The surface this binder covers runs across several strands, their connecting loops and a neighbouring helix, mixing nonpolar patches with acidic side chains. It belongs to a prevent-host-death protein from Actinomycetes, and the binder is a helical miniprotein of 64 residues.

Target sequence: MAVHYDSYTDARAHLKDLLDAAERGRVATVRRDARTTAVVDRERLRYFLTSVCHSKAEVVAEAGGWSVFIPGLPLAADGATFDEAVDEMVDALREYADDWQDHLLDAPNHANNWGLVQLIVLSDDDQLREWLIGAGR

Starting binder: DITPTEARMLQRLLRVADRLVSGGAQVPAGIQEIEDKAAAEIAAIRDEGERAYYQDYLDRIKAQ

Backbone model:
């Protein structure tokens, strides 16, 4: 059974079926003119993104506090305690994702960060903390 | 052309790099990556005076 709708009107008429299919783990697709959009379960997508976007955050303890940075990204944070440094990094990630969606998505040095940005948007703060400090997943 | 958010991200990069270089422990393996990312963000700044300010800051960090 295909889970595809050829038009906006067709998808709107079957919205419940579309959402039910997504919730059960199928990908529903909707065509609008020349573009096709996918509807996917939020938590299944977030989990997939954690499996392809591994946190490489490095945490360094210094005499004056803690520093956190992510190799490969323009993101760093610090704090007087470990928890404060991690919370500052969560804030930095949120600011980056917002800025990316506003105008960095077309910038050559940021264009490939779509997966990371979606992981940030789809995660709450506890999930981001876990992602940052989780061992090498 | 640099936004307030981009300026904060760059300031965080430079502050962390400065702290790590100045901290008295051996330089972490990731410091070069932070410096490279800061350099890339600085190079994208179009205003010549602003770019020169951040480049001078980065150069001082790297000279330590």
């Amino acid at each position: 059974m295909a889970v595809h709708y050829d038009s906006y009107t067709d998808a709107r008429a079957h919205l419940k079926d579309l959402l039910d299919a997504a919730e059960r783990g199928r990908v529903a697709t909707v065509r609008r003119d020349a573009r096709t959009t996918a509807v996917v379960d939020r938590e299944r997508l977030r989990y997939f993104l954690t499996s392809v976007c591994h946190s490489k955050a490095e945490v360094v303890a210094e005499a004056g506090g803690w520093s956190v940075f992510i190799p490969g990204l323009p993101l760093a944070a610090d704090g007087a305690t470990f928890d404060e440094a991690v919370d500052e990094m969560v804030d930095a990630l949120r600011e980056y994702a917002d800025d990316w969606q506003d105008h960095l998505l077309d910038a050559p040095n940021h264009a490939n960060n779509w997966g990371l940005v979606q992981l940030i948007v789809l995660s709450d703060d506890d999930q981001l903390r876990e992602w940052l400090i989780g061992a090498g997943r | 052309d640099i936004t307030p958010t981009e300026a904060r991200m760059l300031q965080r990069l430079l502050r962390v790099a400065d702290r790590l270089v100045s901290g008295g422990a051996q330089v972490p393996a990731g410091i070069q990556e932070i410096e490279d990312k800061a350099a890339a963000e600085i190079a994208a700044i179009r205003d010549e005076g602003e770019r020169a300010y951040y480049q001078d800051y980065l150069d001082r960090i790297k000279a330590q």

All structures and outcomes here are model predictions, and none has been tested by experiment. Each candidate makes substitutions in the reference, meaning the best binder so far, and is compared with it.

Q: The binder's loop residue Ala25 just grazes target Glu62. Does Ala25Pro make the association less stable?

A: No, predicted stability is about the same, and the starting design remains the reference. Proline makes no lasting target contact, but there is probably little to lose.

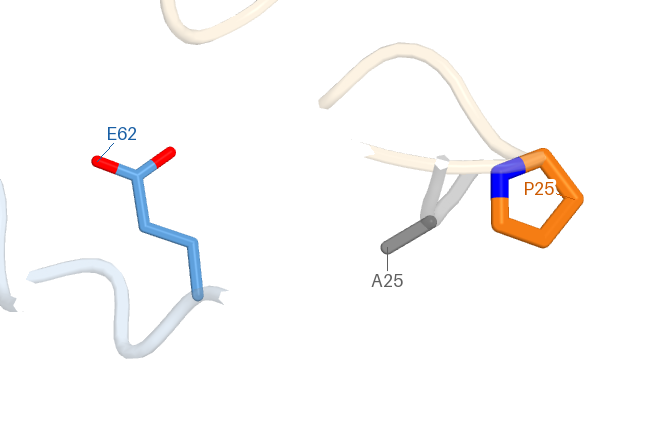
Ala25Pro near target Glu62, with the old side chain gray, the new one orange and target residues blue. These views use one predicted model apiece and draw its polar contacts as dashes; the text follows the consensus of the predictions, so the two can differ.

Q: Leu20, in the binder's first helix, rests against target Val60 and Phe69. Suppose someone swaps in Leu20Asn. Is that an upgrade?

A: No, the prediction is more of a wash, so leucine stays. Asparagine hydrogen-bonds to target Ser67, and binder Ile31 reaches target Phe69. These gains may offset the lost leucine packing and contacts lost by binder Lys37 and Glu41.

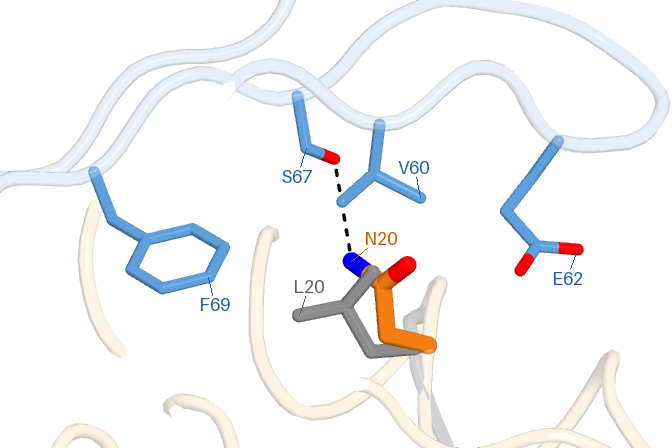
Leu20Asn with target Val60, Glu62, Ser67 and Phe69.

Q: Glu41, in the binder's second helix, lies against target Pro74 and hydrogen-bonds to target His110. Is Glu41Phe expected to keep, gain or lose binding?

A: It is predicted to gain a great deal, and becomes the reference. Phenylalanine keeps the Pro74 contact without the hydrogen bond, and binder Met9 also reaches that proline. Elsewhere, binder Thr3 gains a hydrogen bond to target Asp99. An aromatic ring probably suits proline's nonpolar face better than a carboxylate does.

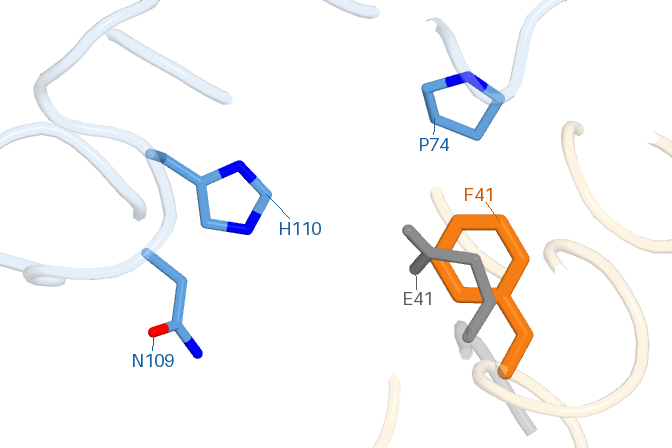
Glu41Phe with target Pro74, Asn109 and His110.

Q: In the binder's first helix, Glu6 sits near the like-charged target Asp99, Ala7 has no lasting contact, and Arg15 forms a salt bridge with target Asp78. Do Glu6Gln, Ala7Arg and Arg15Glu together destabilize the association?

A: No, the modelled association becomes more stable, and all three enter the reference. Gln6 only brushes Asp99, Arg7 and Glu15 make no sustained contact, and binder Val27 now meets target Val60. Relief of charge repulsion may outweigh the lost salt bridge, though this candidate cannot separate the three effects.

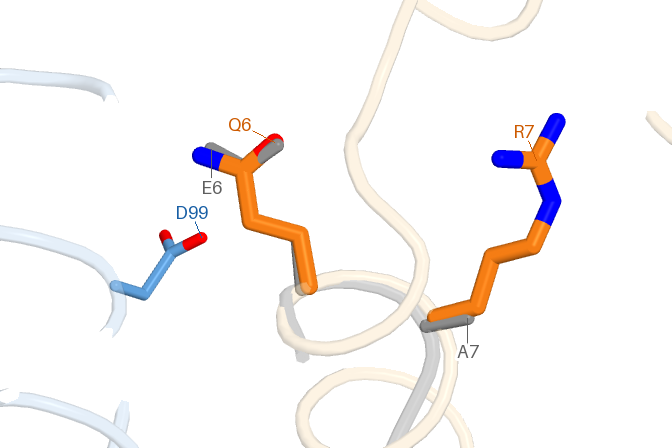
Glu6Gln and Ala7Arg with target Asp99.

Q: The binder's first-helix Arg12 forms a salt bridge with target Glu95. Would Arg12Gly be an upgrade?

A: No, it is a large predicted downgrade. Glycine scarcely reaches target Ala76, and binder Glu15 now lies near the like-charged target Asp78. Losing the salt bridge probably hurts, as may glycine's tendency to loosen helices.

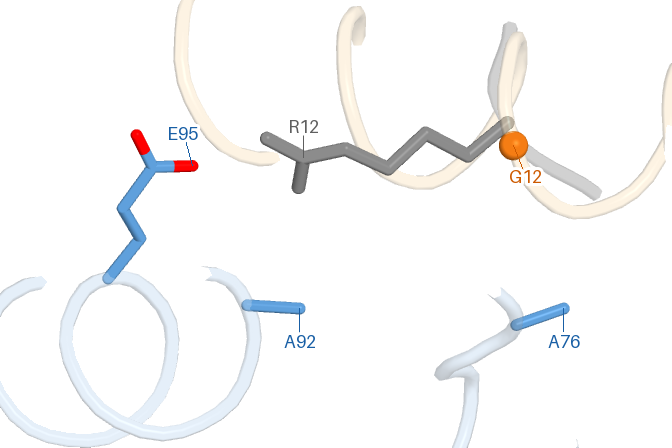
Arg12Gly with target Ala76, Ala92 and Glu95.

Q: One turn along, binder Val16 sits on the target strand at Ala76, Ala77 and Asp78. Should we expect Val16Met to keep, gain or lose binding?

A: It is expected to lose binding. Methionine keeps both alanine contacts and reaches target Ser67 and Phe69, but binder Leu20 and Val27 leave target Val60, and binder Arg8 loses its salt bridge to target Glu95. The longer side chain may unsettle the surrounding fit.

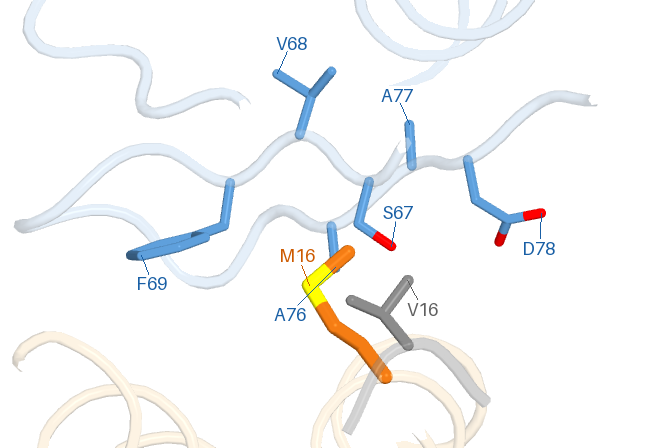
Val16Met with target Ser67, Phe69, Ala76, Ala77 and Asp78.

Q: Binder Leu13 and Phe41 both touch target Pro74, while binder Val16 covers the adjoining strand. Do Leu13Trp, Val16Trp and Phe41Val make the association less stable?

A: Yes, it is predicted to be far less stable, and the binder cannot be placed reliably. Two tryptophans may crowd the interface while valine covers less of the proline, but no single substitution can be blamed.

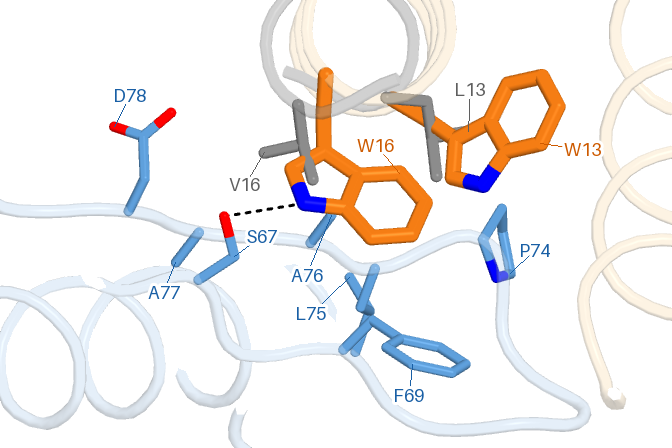
Val16Trp and Leu13Trp with target Ser67, Phe69 and Pro74 through Asp78.

Q: In the current reference, the binder's loop residue Ala25 lightly touches target Val60. Suppose we try Ala25Gln. Is that an upgrade?

A: No, a predicted downgrade. Glutamine skims target Ala61 and Glu62, while binder Val27 leaves target Val60 and binder Val16 leaves target Asp78. Since proline is tolerated in the starting design, alanine itself seems dispensable, and glutamine may instead shift the loop.

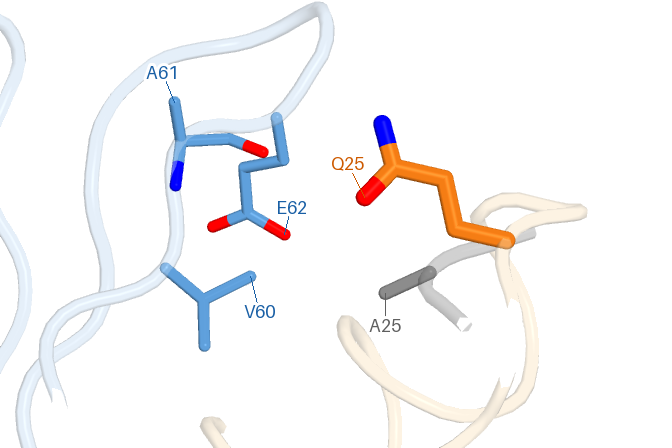
Ala25Gln with target Val60, Ala61 and Glu62.

Q: The binder's second-helix Glu33 leans on target Pro71 and hydrogen-bonds to the backbone of target Gly72. Is Glu33Lys likely to keep, gain or lose binding?

A: A large loss is predicted, with no trustworthy bound arrangement. Lysine's side chain cannot accept a hydrogen bond as glutamate's can, which may cost the binder its hold on this loop.

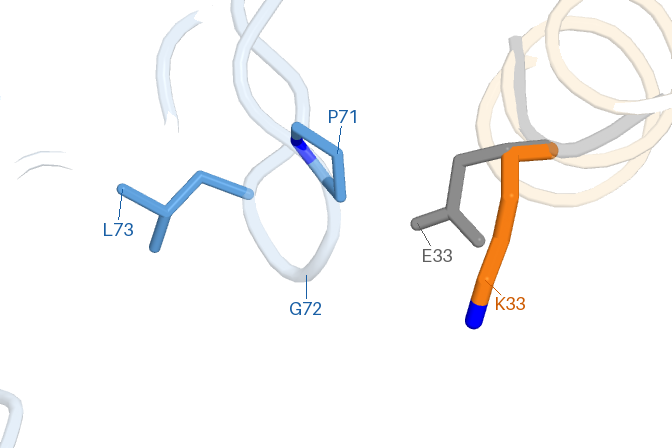
Glu33Lys overlaid on the reference pose, with target Pro71, Gly72 and Leu73.

Q: Binder Arg12, Leu13 and Glu33 engage target Glu95, Pro74 and the Pro71–Gly72 loop, respectively. Do Arg12Pro, Leu13Ala and Glu33Asp destabilize the association?

A: Yes, predicted stability falls sharply, and the binder's position is uncertain. Proline may disrupt the first helix, and the shorter alanine and aspartate may miss their partners, but these effects cannot be separated.

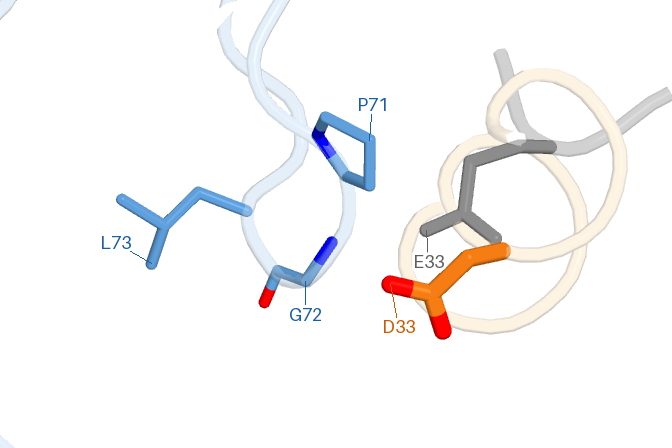
Glu33Asp with target Pro71, Gly72 and Leu73.

Q: The binder's second-helix Lys37 lies along target Gly72, Leu73 and Pro74. Would swapping in Lys37His improve binding?

A: No, it is modelled as a downgrade. Histidine still touches Leu73 and Pro74 and hydrogen-bonds to the Leu73 backbone, but leaves Gly72. Binder Val27 also loses target Val60. The contacts offer no clear cause.

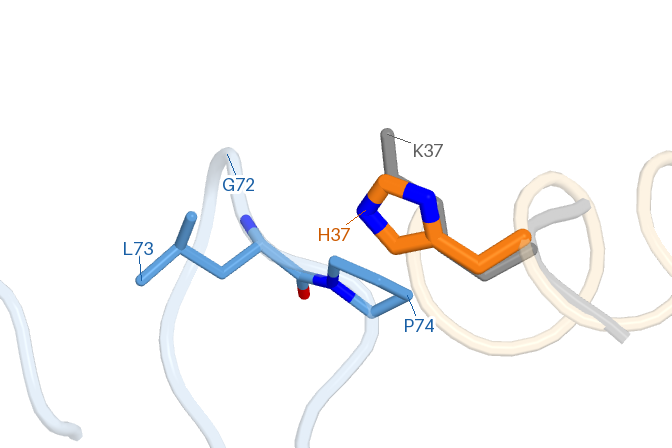
Lys37His with target Gly72, Leu73 and Pro74.

Q: The binder's first-helix Met9 nestles against target Pro74 and Leu75. Will Met9Arg keep, gain or lose binding?

A: It is expected to lose heavily, and no dependable pose emerges. Placing a charge against this nonpolar patch is the likely problem.

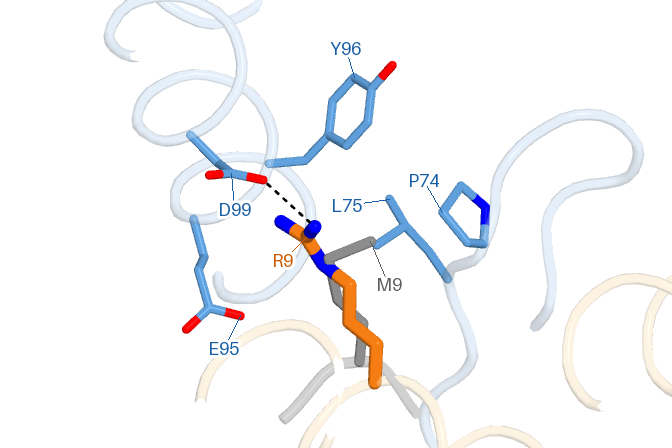
Met9Arg with target Pro74, Leu75, Glu95, Tyr96 and Asp99.

Q: The binder's loop residue Thr3 hydrogen-bonds to target Asp99 and touches target His103. Binder Leu20 meets target Val60 and Ser67, and binder Glu33 holds the target's Pro71–Gly72 loop. Do Thr3Arg, Leu20Lys and Glu33Phe make the association less stable?

A: Yes, far less stable in the prediction, despite new salt bridges from Arg3 to Asp99 and from Lys20 to target Glu62. Phe33 covers target Phe69, Ile70 and Pro71 but lacks the backbone hydrogen bond, and binder Met9, Val27 and Ile34 all lose nonpolar contacts. Together, these losses may outweigh the new charge pairs.

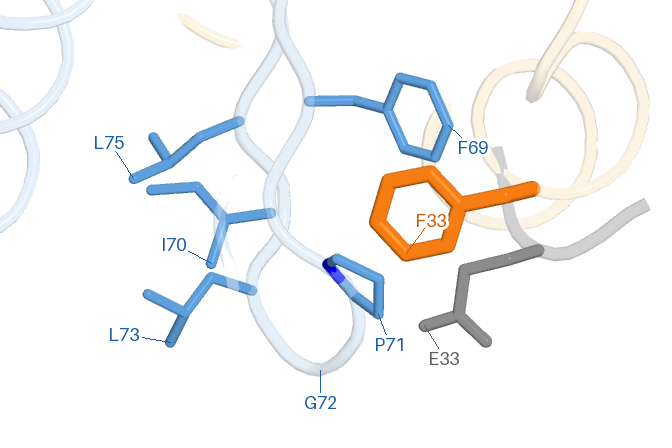
Glu33Phe with target Phe69, Ile70, Pro71 and Gly72.

Q: Thr5, early in the binder's first helix, rests on target Glu95 and Asp99. Suppose someone swaps in Thr5Val. Is that an upgrade?

A: No, the computed result is a wash, and threonine stays. The similarly shaped valine touches the same residues, suggesting that the hydroxyl adds little.

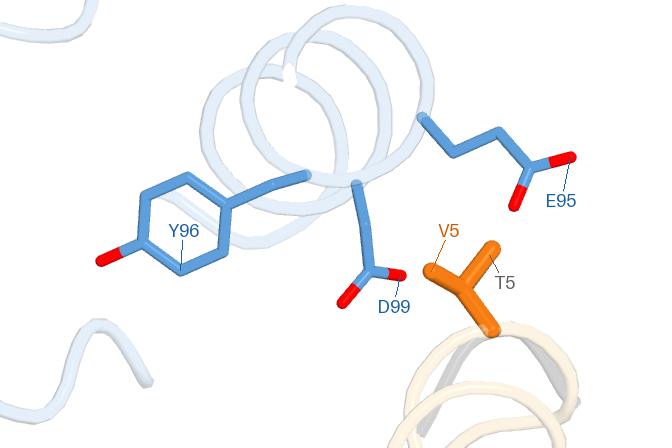
Thr5Val with target Glu95, Tyr96 and Asp99.

Q: Next door, binder Gln6 makes glancing contact with target Asp99. Is Gln6Glu expected to keep, gain or lose binding?

A: It is expected to lose a great deal. Glutamate also only grazes Asp99, but restores a negative charge beside it, so repulsion is a plausible cause. Binder Val27 also leaves target Val60. This reversal isolates position 6, supporting a role for glutamine in the earlier three-substitution gain.

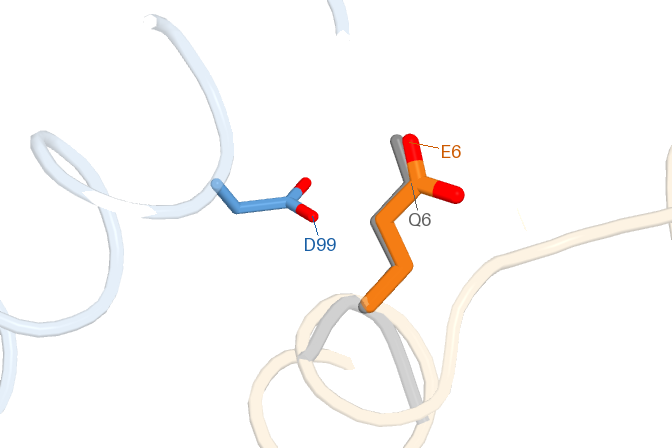
Gln6Glu with target Asp99.

Q: Along the binder's first helix, Arg12 pairs with target Glu95, Leu13 touches target Pro74, and Arg19 pairs with target Asp78 while touching target Glu62. Do Arg12Asn, Leu13Tyr and Arg19Gly destabilize the association?

A: Yes, modelled stability drops steeply, leaving no reliable placement. Removing both salt bridges probably contributes, although tyrosine's bulk or glycine's flexibility could also matter.

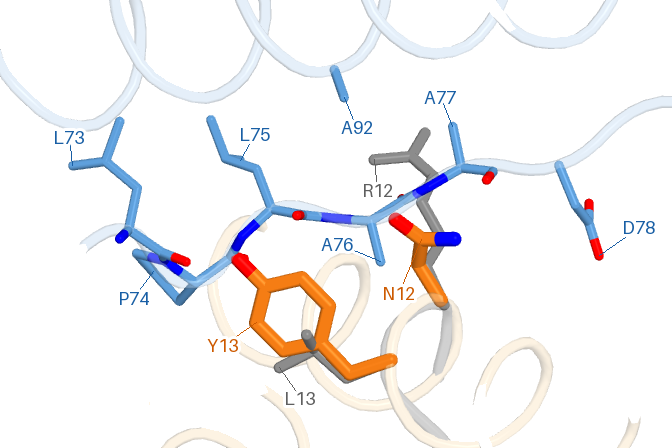
Arg12Asn and Leu13Tyr overlaid on the reference pose, with target Leu73 through Asp78 and Ala92.

Q: Gly30, in the binder's second helix, hardly reaches target Phe69. Would Gly30Met be an upgrade?

A: Yes, a predicted upgrade, and it becomes the reference. Methionine spreads across target Glu58, Val60 and Phe69, and binder Glu33 also reaches that phenylalanine. The new side chain probably fills open space over the strands, and may steady the helix too.

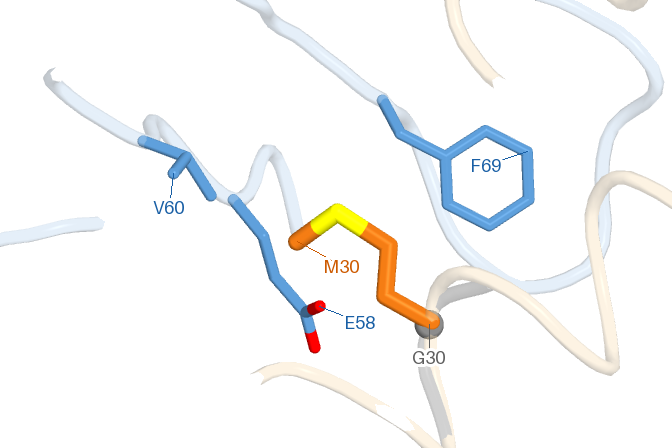
Gly30Met with target Glu58, Val60 and Phe69.

Q: With Met30 in place, the binder's Lys37 still lies along target Gly72, Leu73 and Pro74. Does Lys37His keep, gain or lose binding here?

A: It is predicted to keep it, so the reference retains lysine. Histidine touches Leu73 and Pro74 and bonds to the Leu73 backbone as before, but now also meets target Phe69, and binder Val27 keeps its contact. A substitution's cost apparently depends on its neighbours.

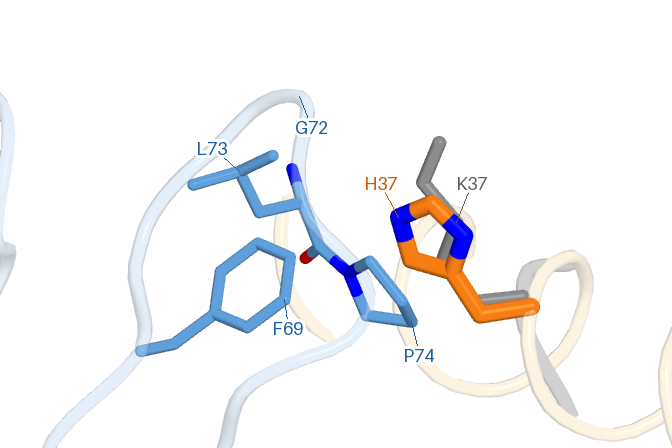
Lys37His with target Phe69, Gly72, Leu73 and Pro74.

The best design overall carries Glu6Gln, Ala7Arg, Arg15Glu, Gly30Met and Glu41Phe. It is predicted to bind far better than the start, with a confidently modelled interface.

Final binder: DITPTQRRMLQRLLEVADRLVSGGAQVPAMIQEIEDKAAAFIAAIRDEGERAYYQDYLDRIKAQ

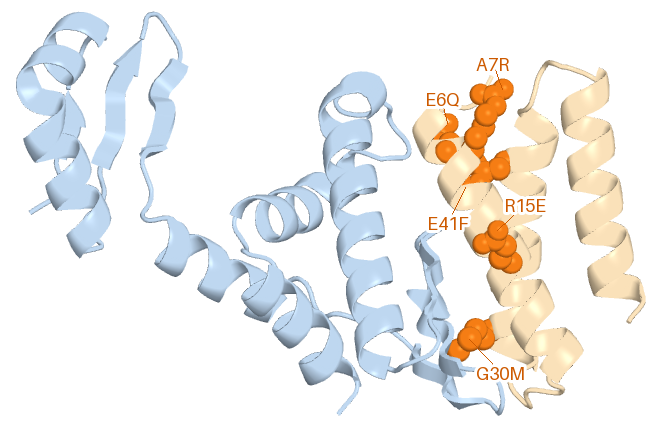
The final complex, with the target pale blue, the binder pale orange and side chains that differ from the start as orange spheres.

The predictions favor a binder that covers the target's nonpolar patches with well-fitted nonpolar side chains. Binder Met9, Leu13 and Phe41 gather around target Pro74, while binder Leu20, Val27, Met30 and Ile34 cover the area around target Val60 and Phe69. At binder position 16, compact valine is preferred to methionine.

Around these patches, the favored design sets binder Arg8 and Arg12 against target Glu95, and binder Arg19 against target Glu62 and Asp78, though only Arg12 is varied alone. It keeps binder Glu33 for the target's Gly72 backbone, and places the binder's hydrogen-bonding Thr3 and neutral Gln6 near target Asp99. Binder positions 5, 20, 25 and 37 allow some latitude, depending on the replacement and its surroundings.

In the binder, the predictions argue against an acid at position 6, a positive charge at 9 or 33, glycine at 12 and extra bulk at 16. They also caution against adding salt bridges or hydrogen bonds at the expense of existing packing.